A phenylalanine on one of the target's helices sat in the middle of this binding site, with a methionine beside it and a short strand close by. The target was a bacterial nucleotidyltransferase, and the binder was a nanobody. However believable they look, the structures and binding effects described here were computed, and none was measured.

Target sequence: MMTQRTIVAALNGKRAYMHEQFGVKKLALFGSFAAGTAGKSSDVDLIIEFDRPIGLKFMRLAEYLEKLLGRKVDVLTPDGLKGIRTKTAADSIRKGLKYV

Starting nanobody: EVQLVESGGGVVQPGGSLRLSCAASGFTLSSSPMYWYRQAAGIERELIAYITRLGYIAYVDSVKGRFTISRDNSENTMYLQMNSLRAEDTGLYYCARTGDSQSSATTKPEDMAHWGQGTLVTVSS

Computed backbone of the complex, before any changes:
């Protein structure tokens, strides 16, 4: 069963590759894995900051991450976070981030 | 029952605009990634735009800057605003979604669980 620790370790092991191939600059967990409430079918929720626009390579990154982590991955960006209209929801995500 | 119904297609001159709608029922639109595909005569369906569950948007290079995908969760409807239309944009436009158990990373048409019937866009001089 994937835990926060195993997810963070797997992502850290691939930081150079993800930066080189997909422009991943910063990477953090949020949601149930960051909160410690994940079940065995929980998606992995990630916030990813890119150093350049990657267009449809984003889909290849998402596929890569799902294979690496063995479960569905949902990705938020800093711009997507700014689009969250409820300040309380956005603040909760920011406070709960677990940086990789 | 999941249903997707496209509308808003029509005939326009080059440089014109159309707004396509994809009305969804049987699921909450923001609960899965949503896709726009198009199919020109004699060609396989091609992905043109994608919006993830959490709102990341990607376009193929040929439409970037001209097309804008959006969604209105209160109407359970996805949109495709098409500007600066060209003859090569002519085709049947579909919206699609994957099934609940399918990877949200796929771009393969065979991985889509649900398709609309399509709405025809014709760009003619």
């Amino acid at each position: 069963m994937m835990t926060q620790r195993t997810i963070v370790a797997a992502l850290n092991g691939k930081r150079a590759y993800m930066h080189e191939q997909f422009g991943v600059k910063k990477l953090a967990l949020f949601g149930s894995f960051a909160a410690g409430t994940a079940g065995k079918s929980s998606d992995v929720d990630l916030i990813i900051e890119f150093d350049r626009p990657i267009g449809l390579k984003f889909m290849r990154l998402a596929e890569y991450l799902e294979k690496l982590l063995g479960r569905k991955v949902d990705v938020l960006t800093p711009d997507g976070l700014k689009g969250i209209r409820t300040k309380t929801a956005a603040d909760s995500i920011r406070k709960g981030l677990k940086y990789v | 029952e999941v249903q997707l119904v496209e509308s808003g297609g029509g005939v326009v001159q080059p440089g014109g605009s159309l707004r396509l709608s994809c009305a969804a029922s049987g699921f909450t639109l923001s609960s899965s990634p949503m896709y726009w595909y198009r199919q020109a005569a004699g060609i396989e369906r091609e992905l043109i735009a994608y919006i993830t569950r959490l709102g990341y948007i990607a376009y193929v290079d040929s439409v970037k800057g001209r097309f804008t995908i959006s969604r209105d969760n209160s109407e359970n409807t996805m949109y495709l605003q098409m500007n600066s239309l060209r003859a090569e944009d002519t085709g049947l436009y579909y919206c699609a979604r994957t099934g609940d158990s399918q990877s949200s990373a796929t771009t393969k048409p065979e991985d889509m669980a649900h398709w609309g019937q399509g709405t025809l866009v014709t760009v003619s001089s």

Numbering runs sequentially along each chain and follows no antibody scheme. In the starting model, that phenylalanine, target F58, was covered by Y50, T52 and Y56 of the binder's CDR2. Binder R53 and L54 reached the strand around target D74, while CDR3 ran along the target helix from M59 to E66 and also touched K72.

Step 1 was Y56I+S103N+T107M, for which we'd expect binding to be weaker than the starting design's. Binder Y56 had rested against target F58 and T77 and hydrogen-bonded to the G55 backbone. Binder S103 had bonded to target E66, and T107 had leaned on target M59. The variant could not be placed reliably, and the loss could not be assigned to any one mutation.

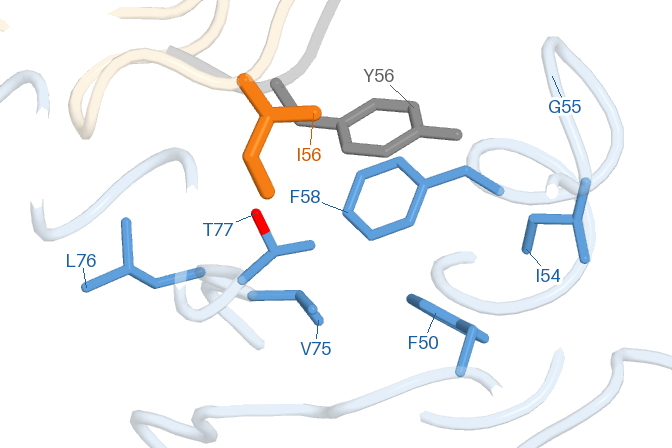
Y56I near target G55, F58 and T77, with the old side chain in gray, the new one in orange and target residues in blue. Only one of the repeated predictions is pictured each time, with dashes for its possible hydrogen bonds; the discussion ignores those that don't recur across predictions.

In step 2, swapping in T52K was predicted to leave the nanobody a weaker binder. The threonine had sat against target F58, and with lysine no trustworthy complex emerged. A long, charged side chain was probably a poor substitute for a compact one beside an aromatic ring.

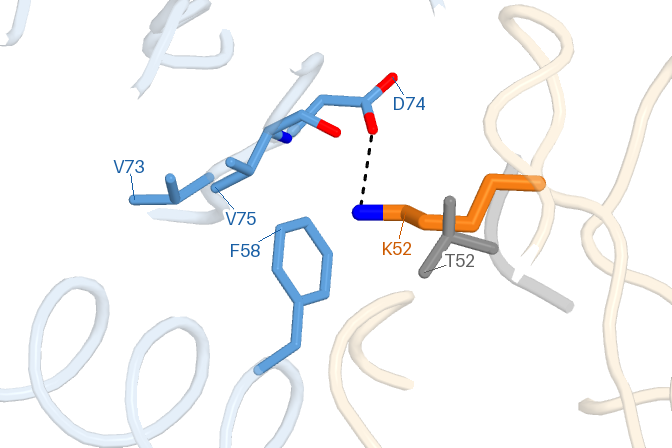
T52K with target F58, V73, D74 and V75.

Step 3 tried Y50S+R53N+A105K, and honestly, the mutant looked like a setback in the prediction. It gave up the binder ring that had covered target F58 and M59, along with the arginine's salt bridges to target D45 and D74. It also put lysine where a small alanine had met target A62 and E63. Its binding mode was uncertain, and any of these changes might have been responsible.

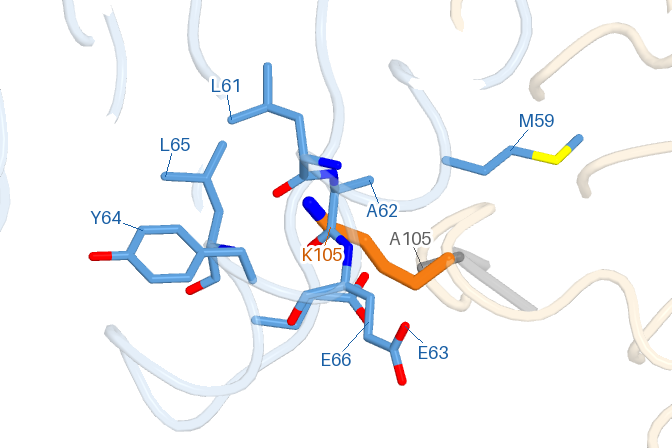
A105K near target A62, E63 and E66, with the variant laid onto the earlier design's pose.

I'd call Y56F, step 4, a predicted loser for binding the target. Phenylalanine kept the ring but lacked the hydroxyl, and the model no longer settled on a clear pose. This suggested that the tyrosine's hydrogen bond to the target G55 backbone helped hold CDR2 in place.

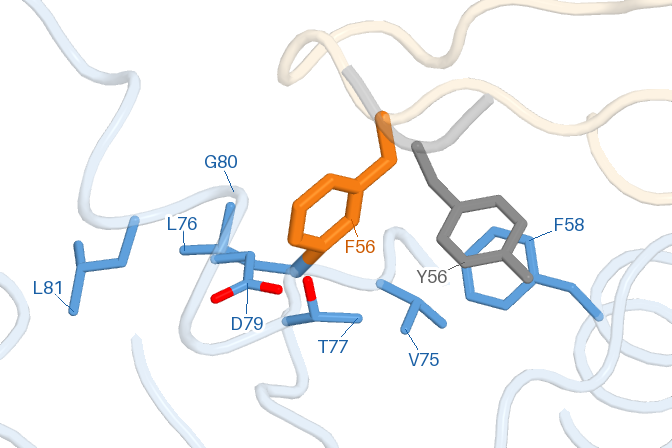
Y56F with target F58, V75, L76 and T77.

When A105L was introduced in step 5, modelled binding was weakened. The alanine's methyl group had fitted against target A62 and E63, whereas the leucine variant found no convincing placement. There may have been too little room against the helix. The starting design remained the running best.

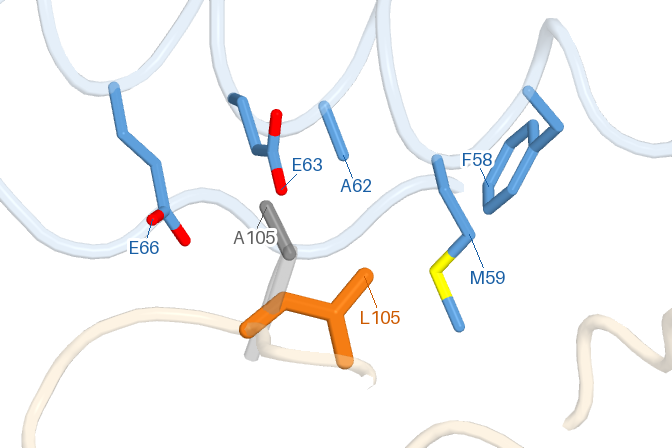
A105L beside target M59, A62, E63 and E66.

The Y50I+Q102R+S104N variant of step 6 was predicted to be a far stronger binder than the running best. Binder I50 kept the tyrosine's contact with target M59 and exchanged F58 for L56, a reasonable match between aliphatic side chains. Where Q102 had only grazed target K72, R102 hydrogen-bonded to it through its own backbone. S104 had bonded to target E66; N104 did so through its backbone, while also lying against K72 and bonding to D74. Binder T52 lost its contact with F58.

The asparagine may have helped by linking the target's helix and strand, but no mutation was tested alone. All three were carried forward.

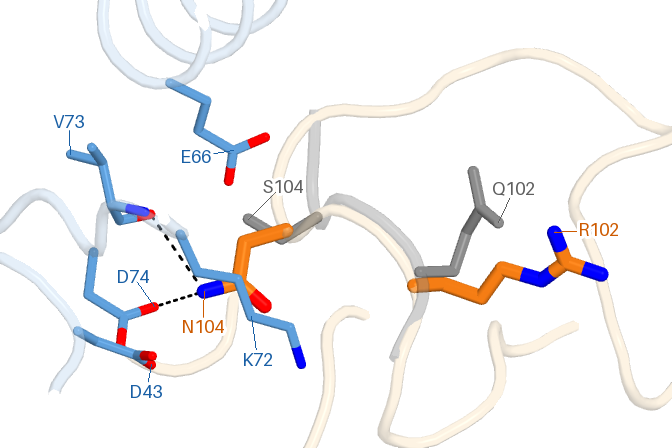
S104N and Q102R with target D43, E66, K72, V73 and D74.

For S101I, step 7, we'd expect binding to be weaker than the new running best's. The serine had brushed target K72, and isoleucine found no lasting partner. Binder D100 and R102 gained salt bridges to target K72 and D43, respectively, but N104 lost its hold on E66 and K72, and R53 no longer packed against D74. The hydrophobic residue may have rearranged the loop without contributing anything itself, and it was dropped.

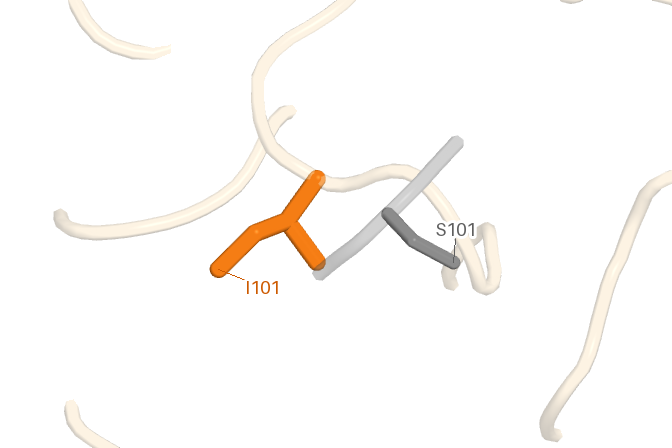
S101I, with the old binder laid onto the new pose and no target residue near enough to draw.

Swapping in L54S at step 8 was predicted to leave a far weaker binder. The leucine had lain across target D74, V75 and L76, and without it the complex could not be modelled with confidence. Serine was probably too small and polar to cover that stretch of strand.

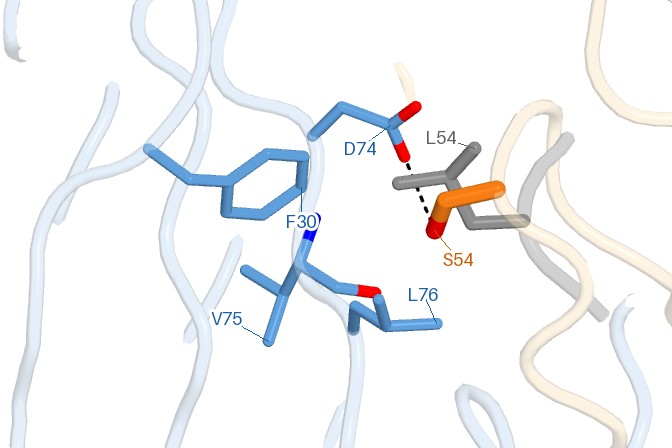
L54S with target F30, D74, V75 and L76.

Step 9 tried L54K, which honestly looked like a large setback for computed binding. Lysine reached the same strand residues as leucine, although binder N104 slipped off target K72. The contacts alone hardly explained so large a drop. Together with the serine result, it suggested that this position needed hydrophobic character as well as reach.

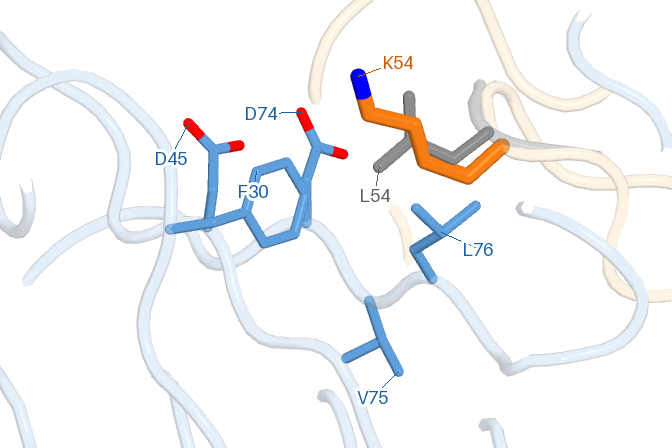
L54K with target F30, D45, D74, V75 and L76.

I'd call A105G, step 10, a predicted winner. Glycine only skimmed the target helix where alanine had pressed on A62 and E63, and binder N104 lost its packing against K72, so added contact was not the explanation. Removing the methyl group may have relieved crowding or allowed a more comfortable backbone turn, in keeping with the poor result for leucine. G105 joined the running best.

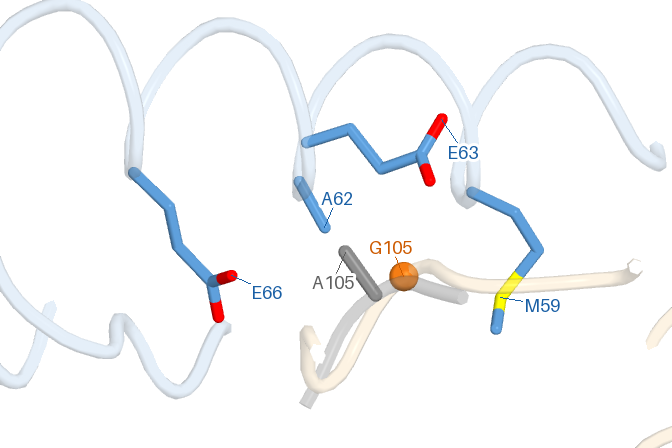
A105G beside target M59, A62, E63 and E66.

When S101D+T107E was introduced in step 11, predicted binding improved. Binder E107 kept the threonine's contact with target M59 and added a salt bridge to R60, as suits a side chain with a hydrocarbon stem and an acidic tip. D101 made a backbone hydrogen bond to target K72, while binder D100 lost its own.

Nearby, binder S103 gained a bond to target D74, and N104 gained contact with A62 and a bond to the V75 backbone. Binder I50 and T52 came away from target L56 and M59, respectively. Both new acids lay near basic target residues, but their contributions were not separated. The pair was kept.

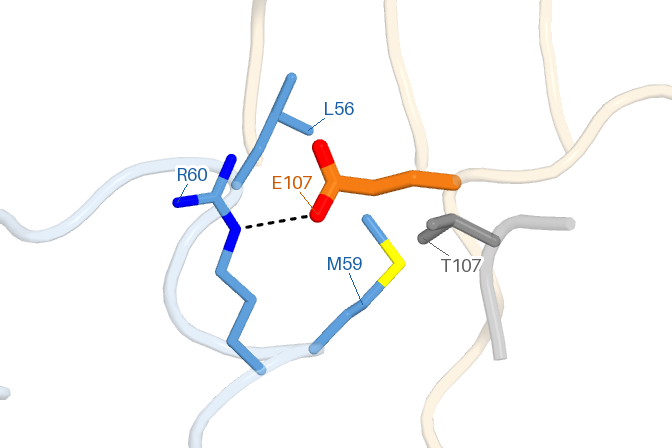
T107E with target L56, M59 and R60.

The L54T+A58V+N104M variant of step 12 was computed to be a far weaker binder than the running best. Binder T54 gained a bond to the target V75 backbone but no longer reached L76, while V58 touched target G55 and L56 as alanine had. M104 traded the asparagine's bonds to the V73 and V75 backbone for packing around target F58 and the strand. Binder Y56 and S103 also lost their hydrogen bonds. Covering backbone polar groups without satisfying them could have been costly, as could losing the leucine.

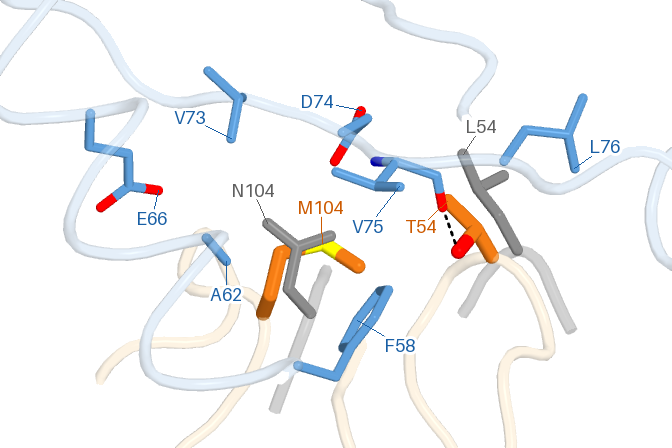
N104M and L54T with target F58, A62 and the strand from V73 to L76.

For R53G+L54Y+Y59R, step 13, we'd expect binding to be far weaker than the running best's. Glycine removed the salt bridge to target D74, and Y54 touched D74 and L76 but missed V75. Binder position 59 stayed at the fringe of the interface, and D101 lost its bond to target K72. The earlier single mutations made the loss of L54 a likely cause, though this step did not isolate it.

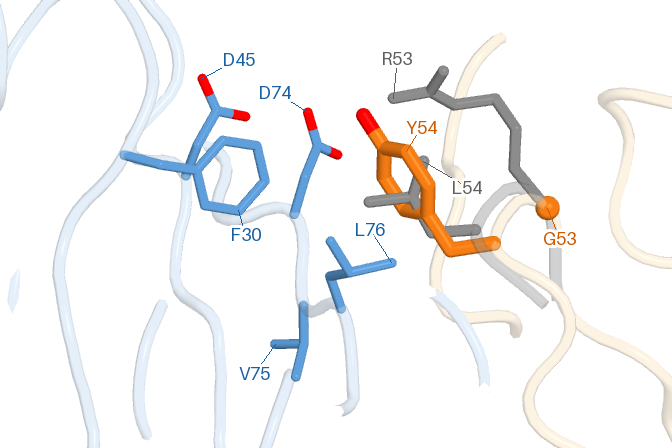
L54Y and R53G with target F30, D45, D74, V75 and L76.

Swapping in R53K at step 14 was predicted to leave about as good a binder. Lysine kept the positive charge but made no persistent target contact, so the arginine's salt bridge to D74 appeared dispensable. Whether the charge itself mattered remained open. The running best retained R53.

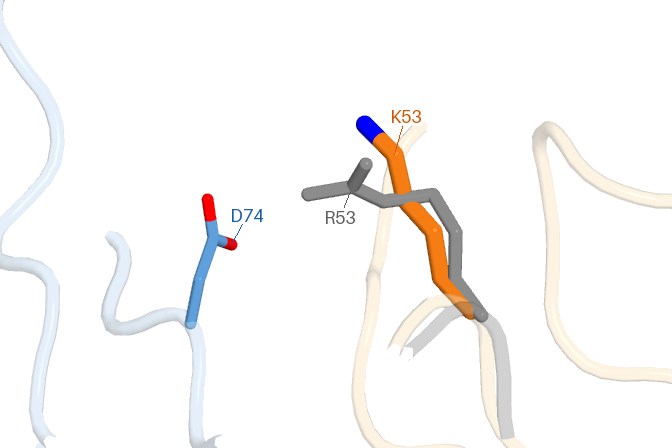
R53K with target D74.

Step 15 tried Y56A+S103M+T106V, and honestly, the mutant looked much worse in the prediction, with no dependable pose. Alanine removed both the ring that had met target F58 and T77 and the hydroxyl that had reached G55. Methionine could not reproduce the serine's bond to target D74, while binder T106 had scarcely met M59. The result agreed with the earlier sensitivity at Y56 without singling it out.

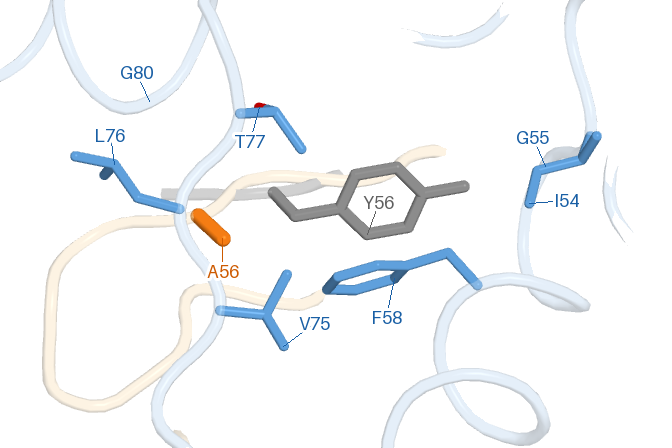
Y56A with target I54, G55, F58 and T77.

I'd call R102Q+G105A+E107T, step 16, a heavy loser for predicted binding. All three mutations restored starting residues. Binder Q102 made a backbone bond to target K72 and A105 again pressed on A62 and E63, but T107 gave up the salt bridge to R60. Binder D101 and S103 also lost their bonds to K72 and D74. Renewed crowding at the helix and the missing charge pair were both plausible causes.

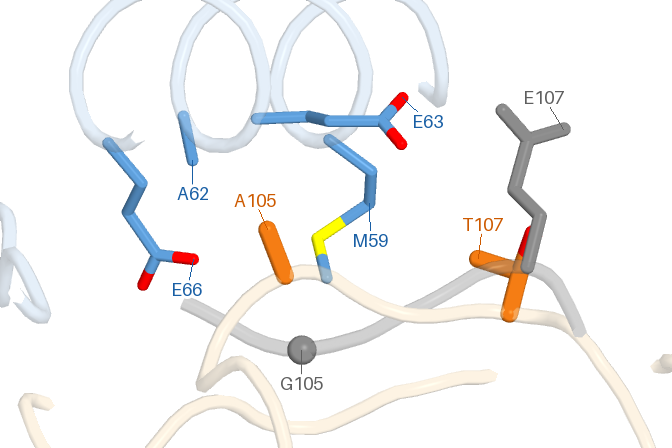
G105A and E107T near target M59, A62, E63 and E66, with the old binder laid onto the new pose.

The overall best was the design from step 11, carrying Y50I+S101D+Q102R+S104N+A105G+T107E. Its interface was modelled with confidence, and it was predicted to bind far better than the starting nanobody.

Final nanobody: EVQLVESGGGVVQPGGSLRLSCAASGFTLSSSPMYWYRQAAGIERELIAIITRLGYIAYVDSVKGRFTISRDNSENTMYLQMNSLRAEDTGLYYCARTGDDRSNGTEKPEDMAHWGQGTLVTVSS

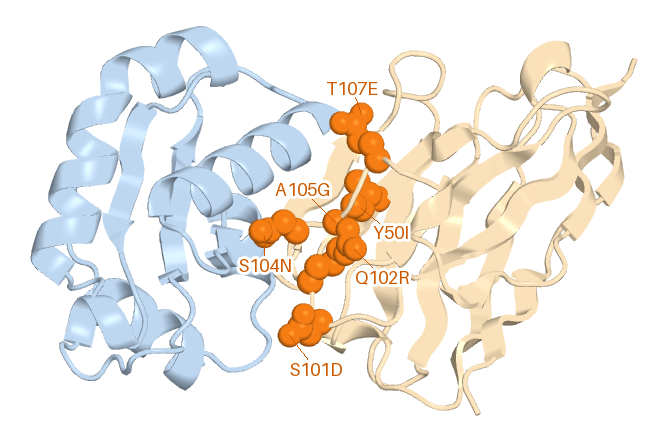
The whole final complex, with the target in pale blue, the binder in pale orange and side chains that differ from the start as orange spheres.

The predictions favored a binder anchored by two CDR2 residues: leucine at 54, lying across the target strand from D74 to L76, and tyrosine at 56, with its ring on target F58 and T77 and its hydroxyl at the G55 backbone. Around them, the best design had a compact threonine at 52 against F58 and an aliphatic residue at 50 against M59. Position 53 accepted either arginine or lysine.

In CDR3, they favored glycine at 105, facing the target helix. They also favored, though only in combinations, asparagine at 104 to bond with the strand's backbone, glutamate at 107 to pair with target R60, and aspartate at 101 and arginine at 102 near target K72. The changes they argued against were a small polar or charged residue at 54, loss of the hydroxyl at 56, lysine at 52, isoleucine at 101 and added bulk at 105.